Scientist: The target is a DUF3892 domain-containing protein from Bacillota, possibly a single domain of it: MKKEKTSKKTRFVAARRNSDGTLSEFKDNNGKTYDYEQALEAVEQGMIENALPFTGRDGARHIRGINDGDESTNLRNLKEF

The starting binder is an antibody Fv: VH: QVQLVQSGAEVKKPGASVKVSCKASGYDFTSDAMHWVRQAPGQGLEWMGYIYPKSAKTKYAQNFQDRVTMTRDTSISTAYMELSRLRSDDTAVYYCARPGSDEFAWDFFAYWGQGTTVTVSS VL: DIVMSQSPSSLSASVGDRVTITCKSSQSISLAPLNRNYLAWYQQKPGKSPKLLIYWASNLASGVPDRFSGSGSGTDFTLTISSLQPEDFATYYCQQYLVMTTFGQGTKLEIK

A model of the two together, with the target as the first chain:
């Protein structure tokens, strides 16, 4: 008899960058890719464990990594894909 | 010290437009988004949208998307909100507001203008 | 849109009373990472602009007396005034800023 297991929490594990170094796309630990708007929506819904939304000085919504002391969870350190 | 000073009260007929000004001082006007919030008599606060003065980029609340225009003149540190096709239920006090300087988020409002009363009546 | 519901709509109290005002959101405005609560409280006196009291649900804004405090998480938040002063008679609003911005309808605090 098969028993369903709870899925792991989703986190961003890779990113693509614009020419100015800002993040443009994300990949999660399940292989799903997100453009920036999709990533922001997922973060706002609480689906991503290593990121939070914030509003910048320009009024625009942005994604920020959670600094928990683990360098691998810092969004700036995500590998390119 | 941050100050936001708004234009005076307006009386309008249904179908007209109103343009409210908000003159900023005490900070770099171009550095922070300027928001607009209104309050109908005896009612709560309703967010209308923002303009970022550096780029003129705007975002409007869905309810106002087709009737509001936010602009600015950086040479006189002044933001404007224009609401068109006025209805009687647009009667309200209109505030400009700027996010705080506390570094945590730029979407809760530490600085407010004095408000501009707009009355729409036939 | 996230709807913010305040209770009570109005409240009569005496100077020195402890007052609690509640705010409920139609969906969670707390995010599990860091338990971040996207909520602010404002005070507004008749004929005046709103004044920021509390942000991130519990952080006191600069210059706000420490008789004001905020608490809560998820969908349920409270503003508490520990010993009511004459200048505290006003209308109080909550605001969520997780997705867009929406305000509660207000709680009017009147002198008894």
């Amino acid at each position: 008899m098969k028993k369903e297991k709870t899925s792991k929490k989703t986190r961003f594990v890779a990113a693509r960058r614009n020419s100015d170094g800002t993040l443009s796309e994300f990949k999660d630990n399940n292989g799903k890719t997100y453009d920036y708007e999709q990533a922001l929506e997922a973060v706002e819904q609480g689906m991503i464990e290593n990121a939070l939304p914030f509003t910048g000085r320009d009024g625009a919504r942005h994604i920020r990594g959670i600094n928990d002391g683990d360098e691998s969870t810092n969004l700036r350190n995500l590998k390119e894909f | 010290q941050v100050q936001l000073v708004q234009s005076g009260a307006e009386v309008k007929k249904p179908g007209a437009s109103v343009k409210v000004s908000c003159k900023a001082s005490g900070y770099d006007f171009t550095s922070d988004a300027m928001h607009w919030v209104r309050q109908a008599p005896g009612q709560g606060l309703e967010w209308m949208g923002y303009i970022y003065p550096k780029s003129a980029k705007t975002k409007y609340a869905q309810n106002f998307q087709d009737r509001v225009t936010m602009t600015r003149d950086t040479s006189i540190s002044t933001a404007y909100m224009e609401l068109s096709r006025l209805r009687s239920d647009d009667t309200a006090v209109y505030y400009c507001a700027r996010p705080g300087s506390d570094e945590f988020a730029w979407d809760f409002f530490a600085y407010w203008g004095q408000g501009t009363t707009v009355t729409v009546s036939s | 849109d996230i709807v913010m519901s305040q209770s009570p709509s109005s409240l009569s109290a005496s100077v020195g009373d402890r007052v609690t005002i509640t705010c409920k959101s139609s969906q969670s405005i707390s995010l599990a990472p860091l338990n971040r609560n996207y909520l602010a409280w404002y005070q507004q006196k008749p004929g005046k602009s709103p004044k920021l009291l509390i942000y991130w649900a519990s952080n006191l804004a600069s210059g706000v007396p420490d008789r004001f405090s905020g608490s809560g998480s998820g969908t349920d938040f409270t503003l508490t005034i520990s010993s009511l002063q004459p200048e505290d008679f006003a209308t109080y609003y909550c605001q969520q800023y997780l997705v867009m911005t929406t305000f509660g309808q207000g709680t009017k605090l009147e002198i008894k």

Where do they meet?

Colleague: Mainly along the target's strands and loop from Leu52 to Arg61. The heavy chain (HC) faces Thr55, Arg57, Asp58 and Gly59. The light chain (LC) covers nonpolar Leu52, Pro53 and Ile66 and reaches Glu44 on a helix. Both touch Arg61.

All structures here are predicted, and each verdict on binding is computed from their interfaces, not measured. Numbering is sequential along each chain, with binder residues marked HC or LC. Each design is built on the best so far, the reference, and compared with it.

Scientist: HC Tyr52, in CDR-H2, rests against target Asp58. What does HC Y52D do?

Colleague: It is computed to be strongly unfavorable, and no reliable binding arrangement emerges. Losing the ring and placing a negative charge beside Asp58 probably both hurt.

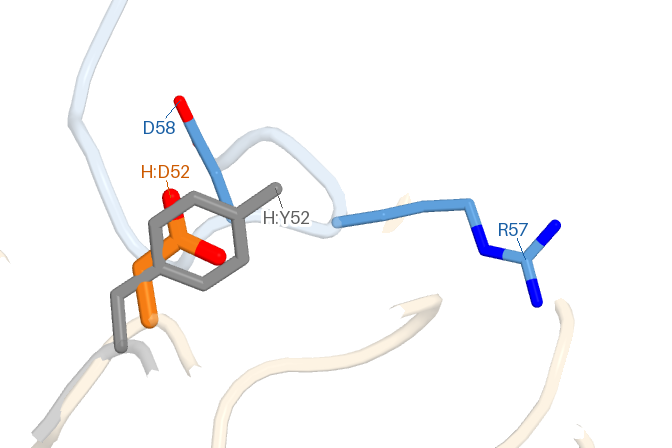
HC Y52D near target Arg57 and Asp58, with the old side chain gray, the new one orange and target residues blue. Only one of the repeated predictions is pictured each time, with dashes for its possible hydrogen bonds; a bond that most other predictions lack is treated as absent in the text.

Scientist: HC Tyr50 lies against target Gly59 and hydrogen-bonds to its backbone. What about HC Y50I?

Colleague: That is also computed to be strongly unfavorable, leaving the binder's placement uncertain. Isoleucine lacks the hydroxyl, and its branched shape may fit the exposed glycine backbone less well than a flat ring.

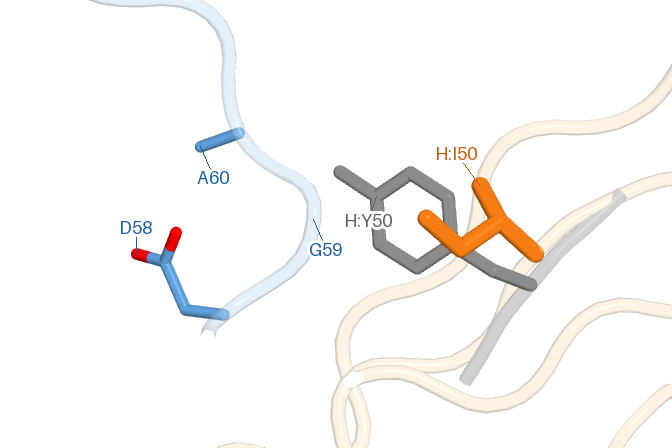
HC Y50I overlaid on the reference pose, with target Asp58, Gly59 and Ala60.

Scientist: Suppose both tyrosines change, in HC Y50H/Y52H, while LC V99E replaces the valine touching target Glu44?

Colleague: The combination is computed to be highly unfavorable, with no dependable contacts to read. Histidines offer smaller rings, and glutamate could repel Glu44, but their effects can't be separated.

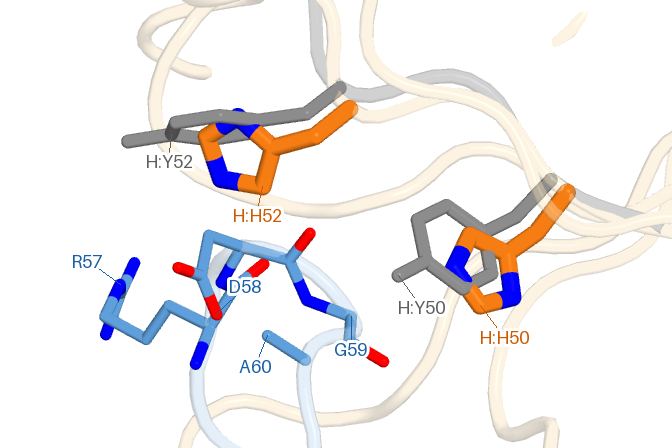
HC Y50H/Y52H overlaid on the reference pose, with target Arg57 through Ala60.

Scientist: And HC Y52D with LC Y38M/L98Y? LC Tyr38 contacts target Pro53 and hydrogen-bonds to its backbone, while the LC Leu98 backbone bonds to target Arg61.

Colleague: This is computed to be very unfavorable, and the complex can't be modelled confidently. HC Y52D does that alone, so we learn little about the LC edits.

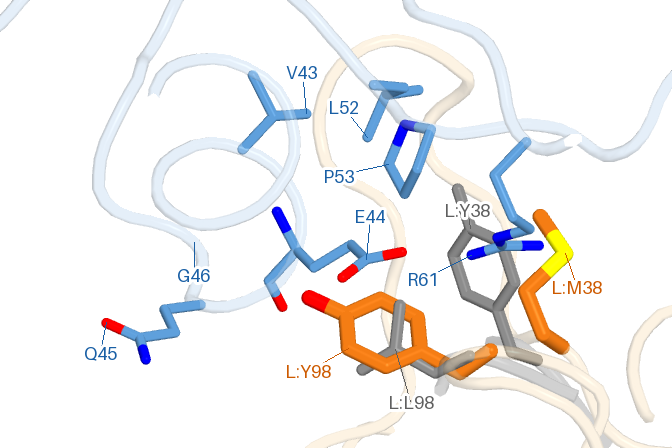
LC Y38M/L98Y overlaid on the reference pose, near target Glu44, Leu52, Pro53 and Arg61.

Scientist: LC Pro33, in CDR-L1, sits among target Glu49, Leu52 and Ile66. How does LC P33F fare?

Colleague: It is computed to be unfavorable by a wide margin, with no trustworthy pose. Phenylalanine may be too bulky here, and the loop may depend on proline's rigidity.

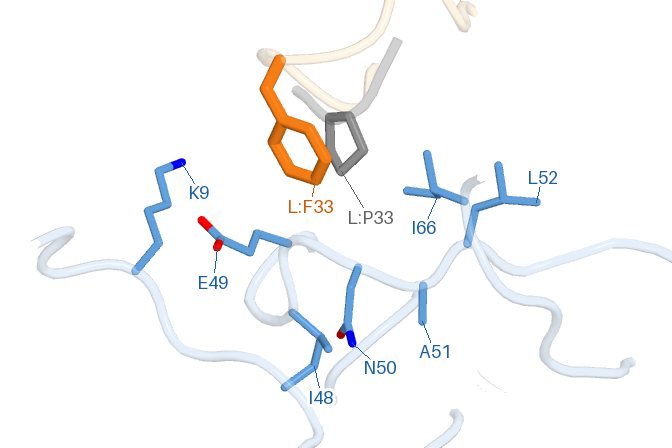
LC P33F with target residues including Glu49, Leu52 and Ile66.

Scientist: Take HC S31D/P99I/A105G. The HC Ser31 backbone hydrogen-bonds to target Arg57, while HC Pro99 and HC Ala105, in CDR-H3, make no lasting contact.

Colleague: This design is computed to be favorable and becomes the reference. HC Asp31 forms a salt bridge with Arg57, already the partner of HC Asp32. HC Ile99 grazes target Thr55, HC Gly105 grazes target Phe54 and Thr55, and the HC Phe104 backbone gains a hydrogen bond to target Arg64. Charge pairing plausibly helps, but so might a reshaped CDR-H3.

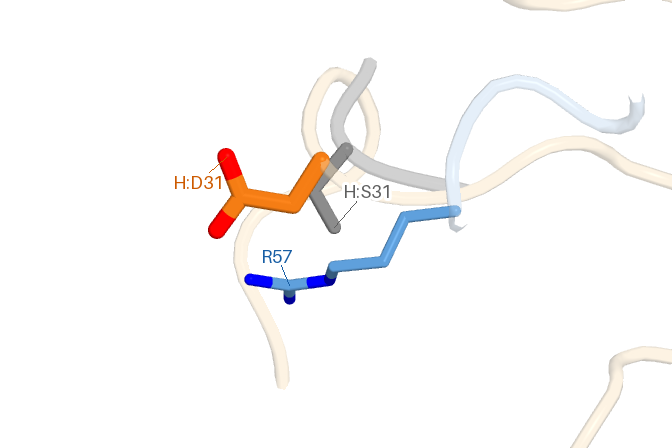
HC S31D beside target Arg57.

Scientist: What about HC D31G/Y50I with LC Y97R? Those positions supply that new salt bridge, the contact with target Gly59, and a backbone hydrogen bond to target Arg61.

Colleague: Together they are computed to be strongly unfavorable, and the docking is unresolved. The earlier result for HC Y50I suggests it could be enough. Removing the acid and putting a positive charge near Arg61 may add to the cost.

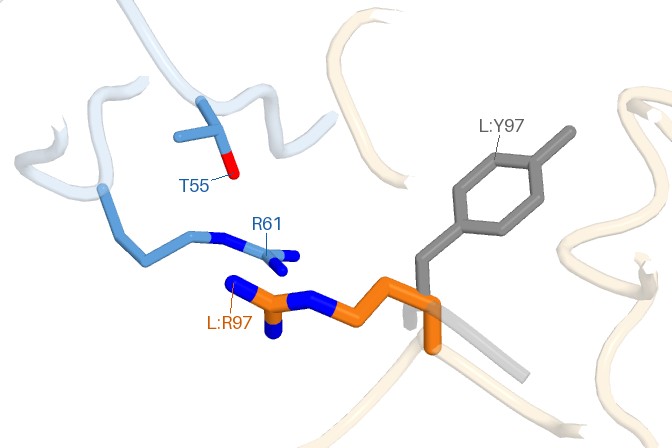
LC Y97R with target Thr55 and Arg61.

Scientist: LC Val99, in CDR-L3, leans on target Glu44. What happens with LC V99R?

Colleague: The edit is computed to be favorable and joins the reference. Arginine still lies against Glu44 and forms salt bridges with both target Glu41 and Glu44. Matching this acidic helix apparently outweighs losing the HC Phe104 bond to target Arg64 and the LC Pro33 contact with target Ile66.

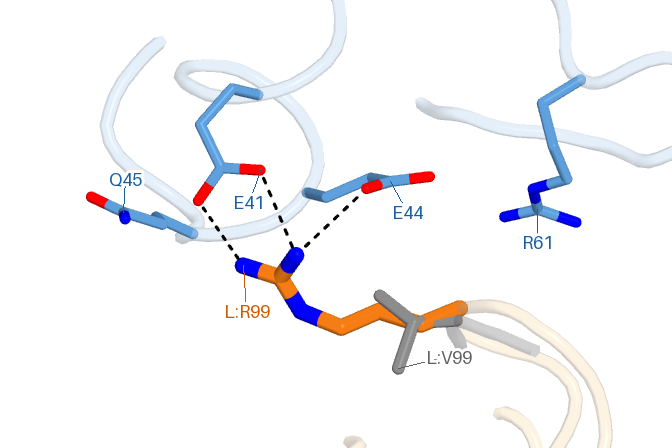
LC V99R with target Glu41, Glu44, Gln45 and Arg61.

Scientist: Consider HC D107G with LC R36A. HC Asp107 touches target Phe54, hydrogen-bonds to Thr55 and its backbone, and forms a salt bridge with Arg61. LC Arg36 touches target Leu52.

Colleague: The pair is computed to be favorable, and both edits carry forward. HC Gly107 only brushes Thr55, while LC Ala36 keeps the Leu52 contact. HC Ile99 now settles against Thr55, and HC Trp106 trades its contact with target Arg57 for Leu52 and Arg64. Smaller side chains may let these neighbors fit better, offsetting the lost polar bonds, though neither edit is tested alone.

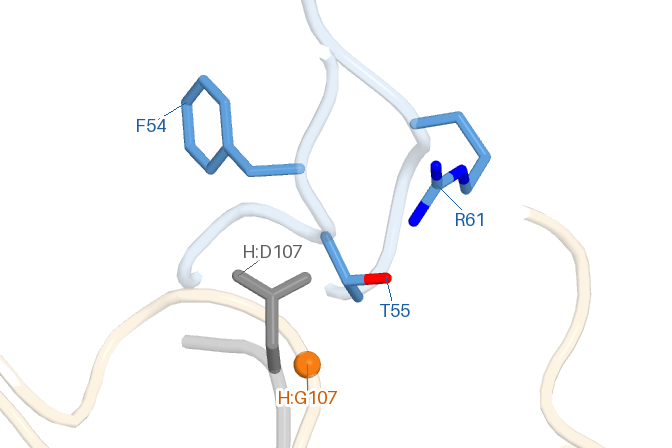
HC D107G with target Phe54, Thr55 and Arg61.

Scientist: How about HC Y52Q/G107N with LC R99T? The old residues respectively touch target Asp58, brush Thr55, and pair with Glu41 and Glu44.

Colleague: That design is computed to be strongly unfavorable. HC Gln52 still meets Asp58, and HC Asn107 hydrogen-bonds to the Thr55 backbone, but HC Trp106 loses its own backbone bond there and its contact with target Leu52. LC Thr99 touches Glu44 without either salt bridge. These losses probably outweigh the new bond.

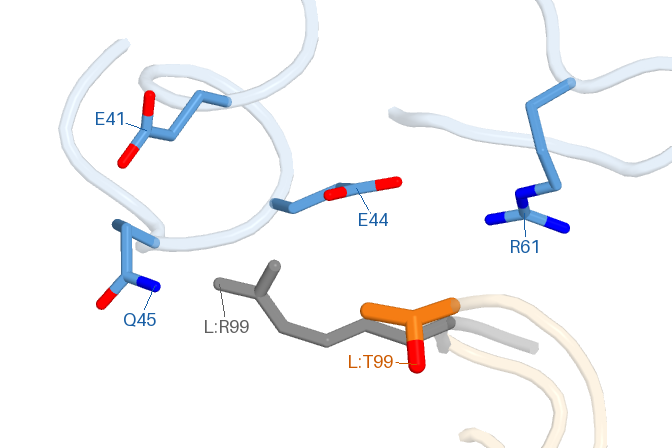
LC R99T with target Glu41, Glu44, Gln45 and Arg61.

Scientist: HC Phe104 has no persistent contact with the target. Does HC F104L matter?

Colleague: It is computed to be roughly neutral, so the reference stands. Leucine makes no lasting contact either, which presumably explains the tolerance.

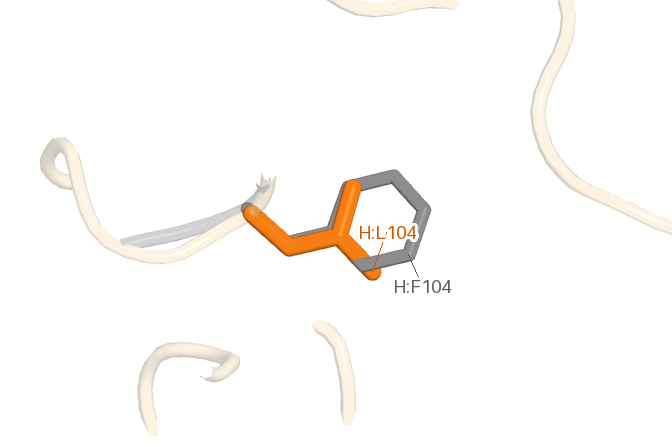
HC F104L, with no target residue near enough to draw.

Scientist: LC Leu31 lies against target Leu52 and Pro53. What does LC L31I do?

Colleague: It is computed to be unfavorable. Isoleucine touches target Gly46 and Leu52 but leaves Pro53. LC Pro33 and LC Ala36 lose Leu52, and LC Tyr97 loses its bond to target Arg61, although HC Asp32 gains packing against target Arg57 and HC Phe104 against Arg64. Branching nearer the backbone seems to disturb the fit of CDR-L1.

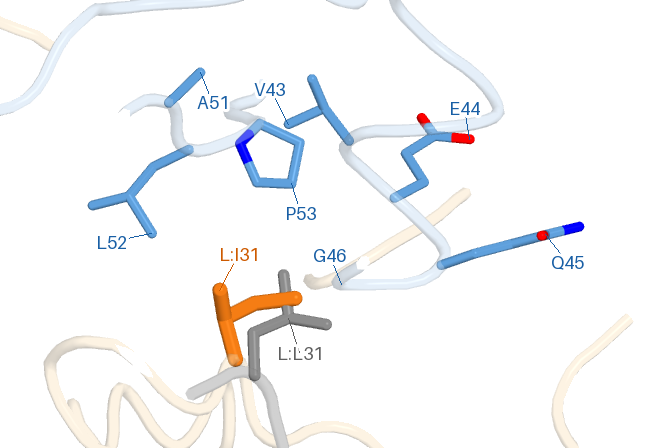
LC L31I with target residues including Gly46, Leu52 and Pro53.

Scientist: And LC P33I/R99L? In this reference the proline touches target Glu49, Leu52 and Ile66, and the arginine pairs with Glu41 and Glu44.

Colleague: The result is computed to be highly unfavorable. LC Ile33 retains only Glu49, and LC Leu99 touches Glu44 with no charge to offer. LC Ala36 also loses Leu52, and LC Leu98 loses target Pro53. Poorer packing and missing salt bridges could both contribute.

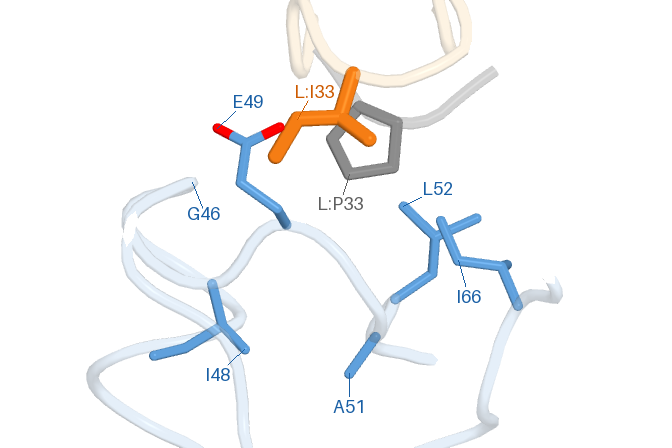
LC P33I with target residues including Glu49, Leu52 and Ile66.

Scientist: HC D31Q/G107N replaces the acid paired with target Arg57 and the glycine skimming Thr55. How does it compare?

Colleague: It is computed to be unfavorable. HC Gln31 hardly reaches Arg57. HC Asn107 touches target Phe54 and bonds to the Thr55 backbone, yet HC Trp106 again loses target Leu52. The cost may come from the lost salt bridge, a displaced tryptophan, or both.

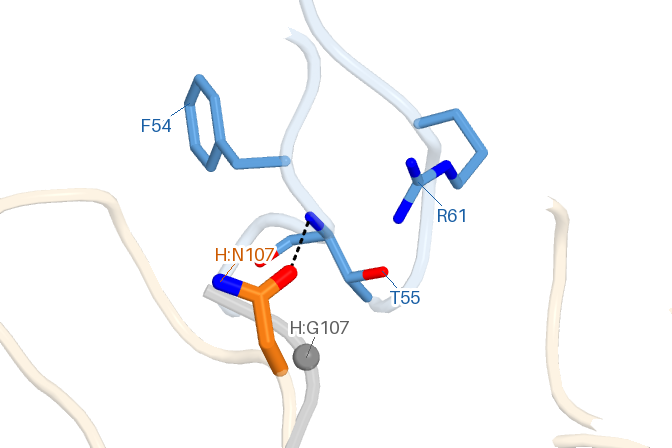
HC G107N with target Phe54, Thr55 and Arg61.

Scientist: What of HC Y50W/Y52H with LC L31N? The tyrosines cover target Gly59 and Asp58, and the leucine covers Leu52 and Pro53.

Colleague: This set is computed to be very unfavorable and yields no convincing arrangement. Different rings may fit the target loop poorly, and asparagine is a doubtful match for a nonpolar patch, but no single edit can be blamed.

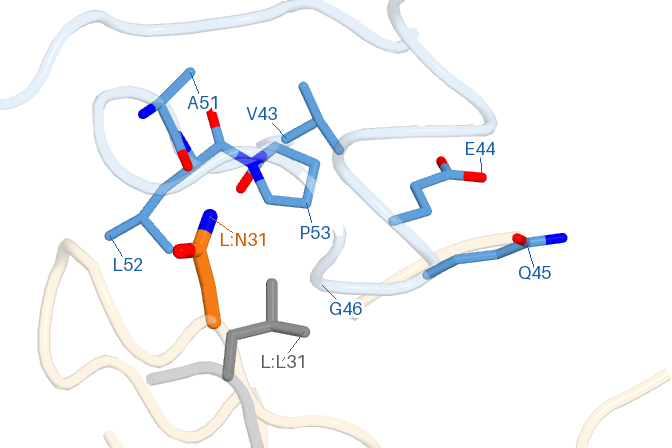
LC L31N overlaid on the reference pose, near target Leu52 and Pro53.

Scientist: What if that leucine on target Leu52 and Pro53 changes alone, as LC L31H?

Colleague: Histidine there is computed to be strongly unfavorable. It hydrogen-bonds to the backbones of target Ile48 and Ala51 and touches Glu49 and Leu52, but gives up Pro53. LC Tyr38 gains contact with Leu52, while LC Pro33 and LC Ala36 lose it, as with isoleucine. The added bonds apparently can't replace the original nonpolar fit.

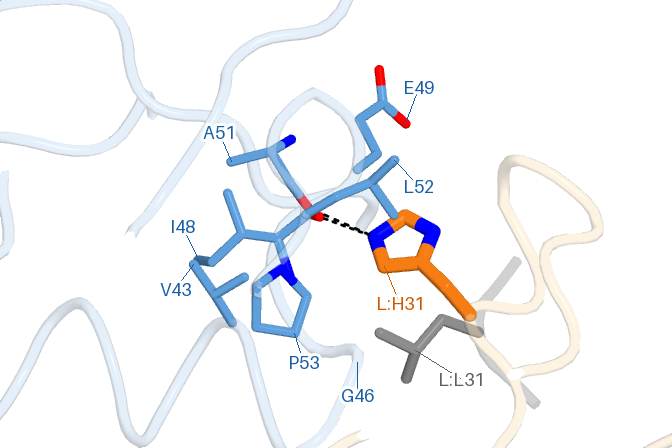
LC L31H with target residues including Ile48, Glu49, Ala51, Leu52 and Pro53.

Scientist: And HC Y50N with LC R99Y, replacing the ring on target Gly59 and the partner of Glu41 and Glu44?

Colleague: They are computed to be unfavorable by a large margin. HC Asn50 touches Gly59 and bonds to its backbone. LC Tyr99 rests on Glu44 without the salt bridges, and LC Leu34 loses target Leu52. The missing charge is a likely cause, though the missing HC ring may matter too.

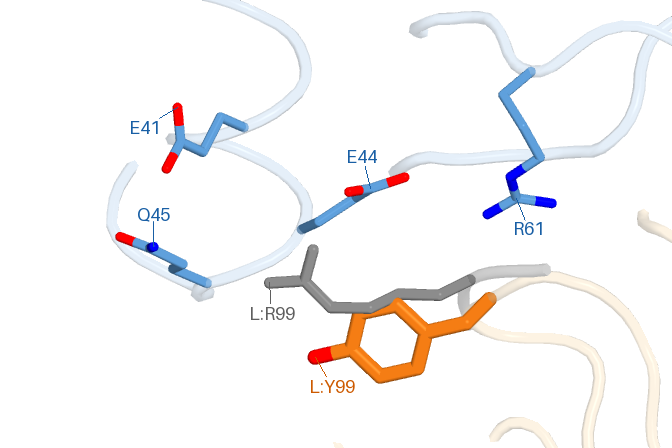
LC R99Y with target Glu41, Glu44, Gln45 and Arg61.

Scientist: LC Leu98 touches target Pro53, and its backbone bonds to Arg61. What does LC L98G do?

Colleague: It is computed to be unfavorable. The backbone bond survives, but the Pro53 contact disappears and LC Leu31 loses target Leu52. The side chain probably both covers the patch and supports neighboring packing.

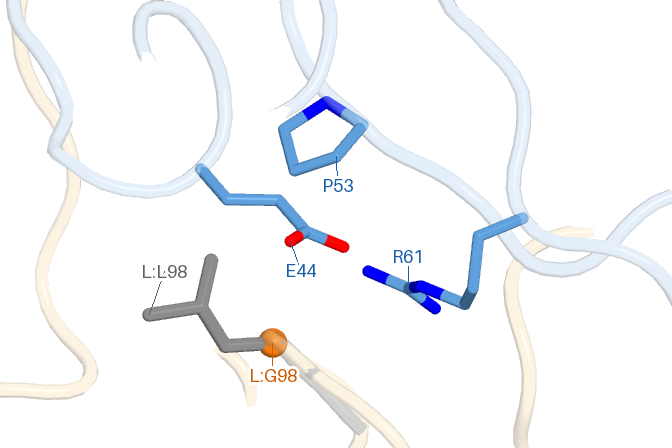
LC L98G with target Glu44, Pro53 and Arg61.

Scientist: Which design is best overall?

Colleague: The one carrying HC S31D/P99I/A105G/D107G and LC R36A/V99R, computed to be far more favorable than the start: VH: QVQLVQSGAEVKKPGASVKVSCKASGYDFTDDAMHWVRQAPGQGLEWMGYIYPKSAKTKYAQNFQDRVTMTRDTSISTAYMELSRLRSDDTAVYYCARIGSDEFGWGFFAYWGQGTTVTVSS VL: DIVMSQSPSSLSASVGDRVTITCKSSQSISLAPLNANYLAWYQQKPGKSPKLLIYWASNLASGVPDRFSGSGSGTDFTLTISSLQPEDFATYYCQQYLRMTTFGQGTKLEIK

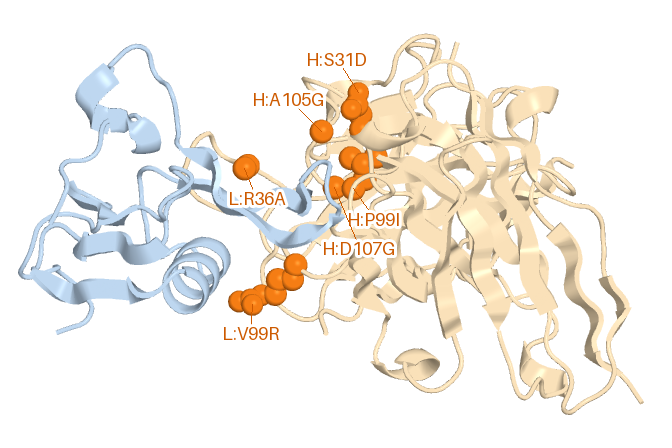
The whole final complex, with the target pale blue, the binder pale orange and side chains that differ from the start as orange spheres.

Scientist: So what does this target want from a binder?

Colleague: The predictions favor complementary charges around closely fitted packing. Acids at HC 31 and 32 meet target Arg57, whose backbone also bonds to that of HC Ala33. Arginine at LC 99 pairs with target Glu41 and Glu44, the only gain traced to a single edit.

Over target Leu52, Pro53 and Ile66, they favor nonpolar side chains of particular shapes: LC Leu31, Pro33 and Leu98, accompanied by LC Leu34 and Tyr38. They also favor keeping HC Tyr50 and Tyr52 against target Gly59 and Asp58. Small residues at HC 107 and LC 36 are favored as a pair, perhaps by letting HC Trp106 lie against target Leu52, Phe54 and Arg64.

The predictions argue against an acid at HC 52, isoleucine at HC 50, a bulky ring at LC 33, reshaping LC Leu31, trimming LC Leu98, or giving up the positive charge at LC 99. They also disfavor gaining a hydrogen bond at the expense of the surrounding packing.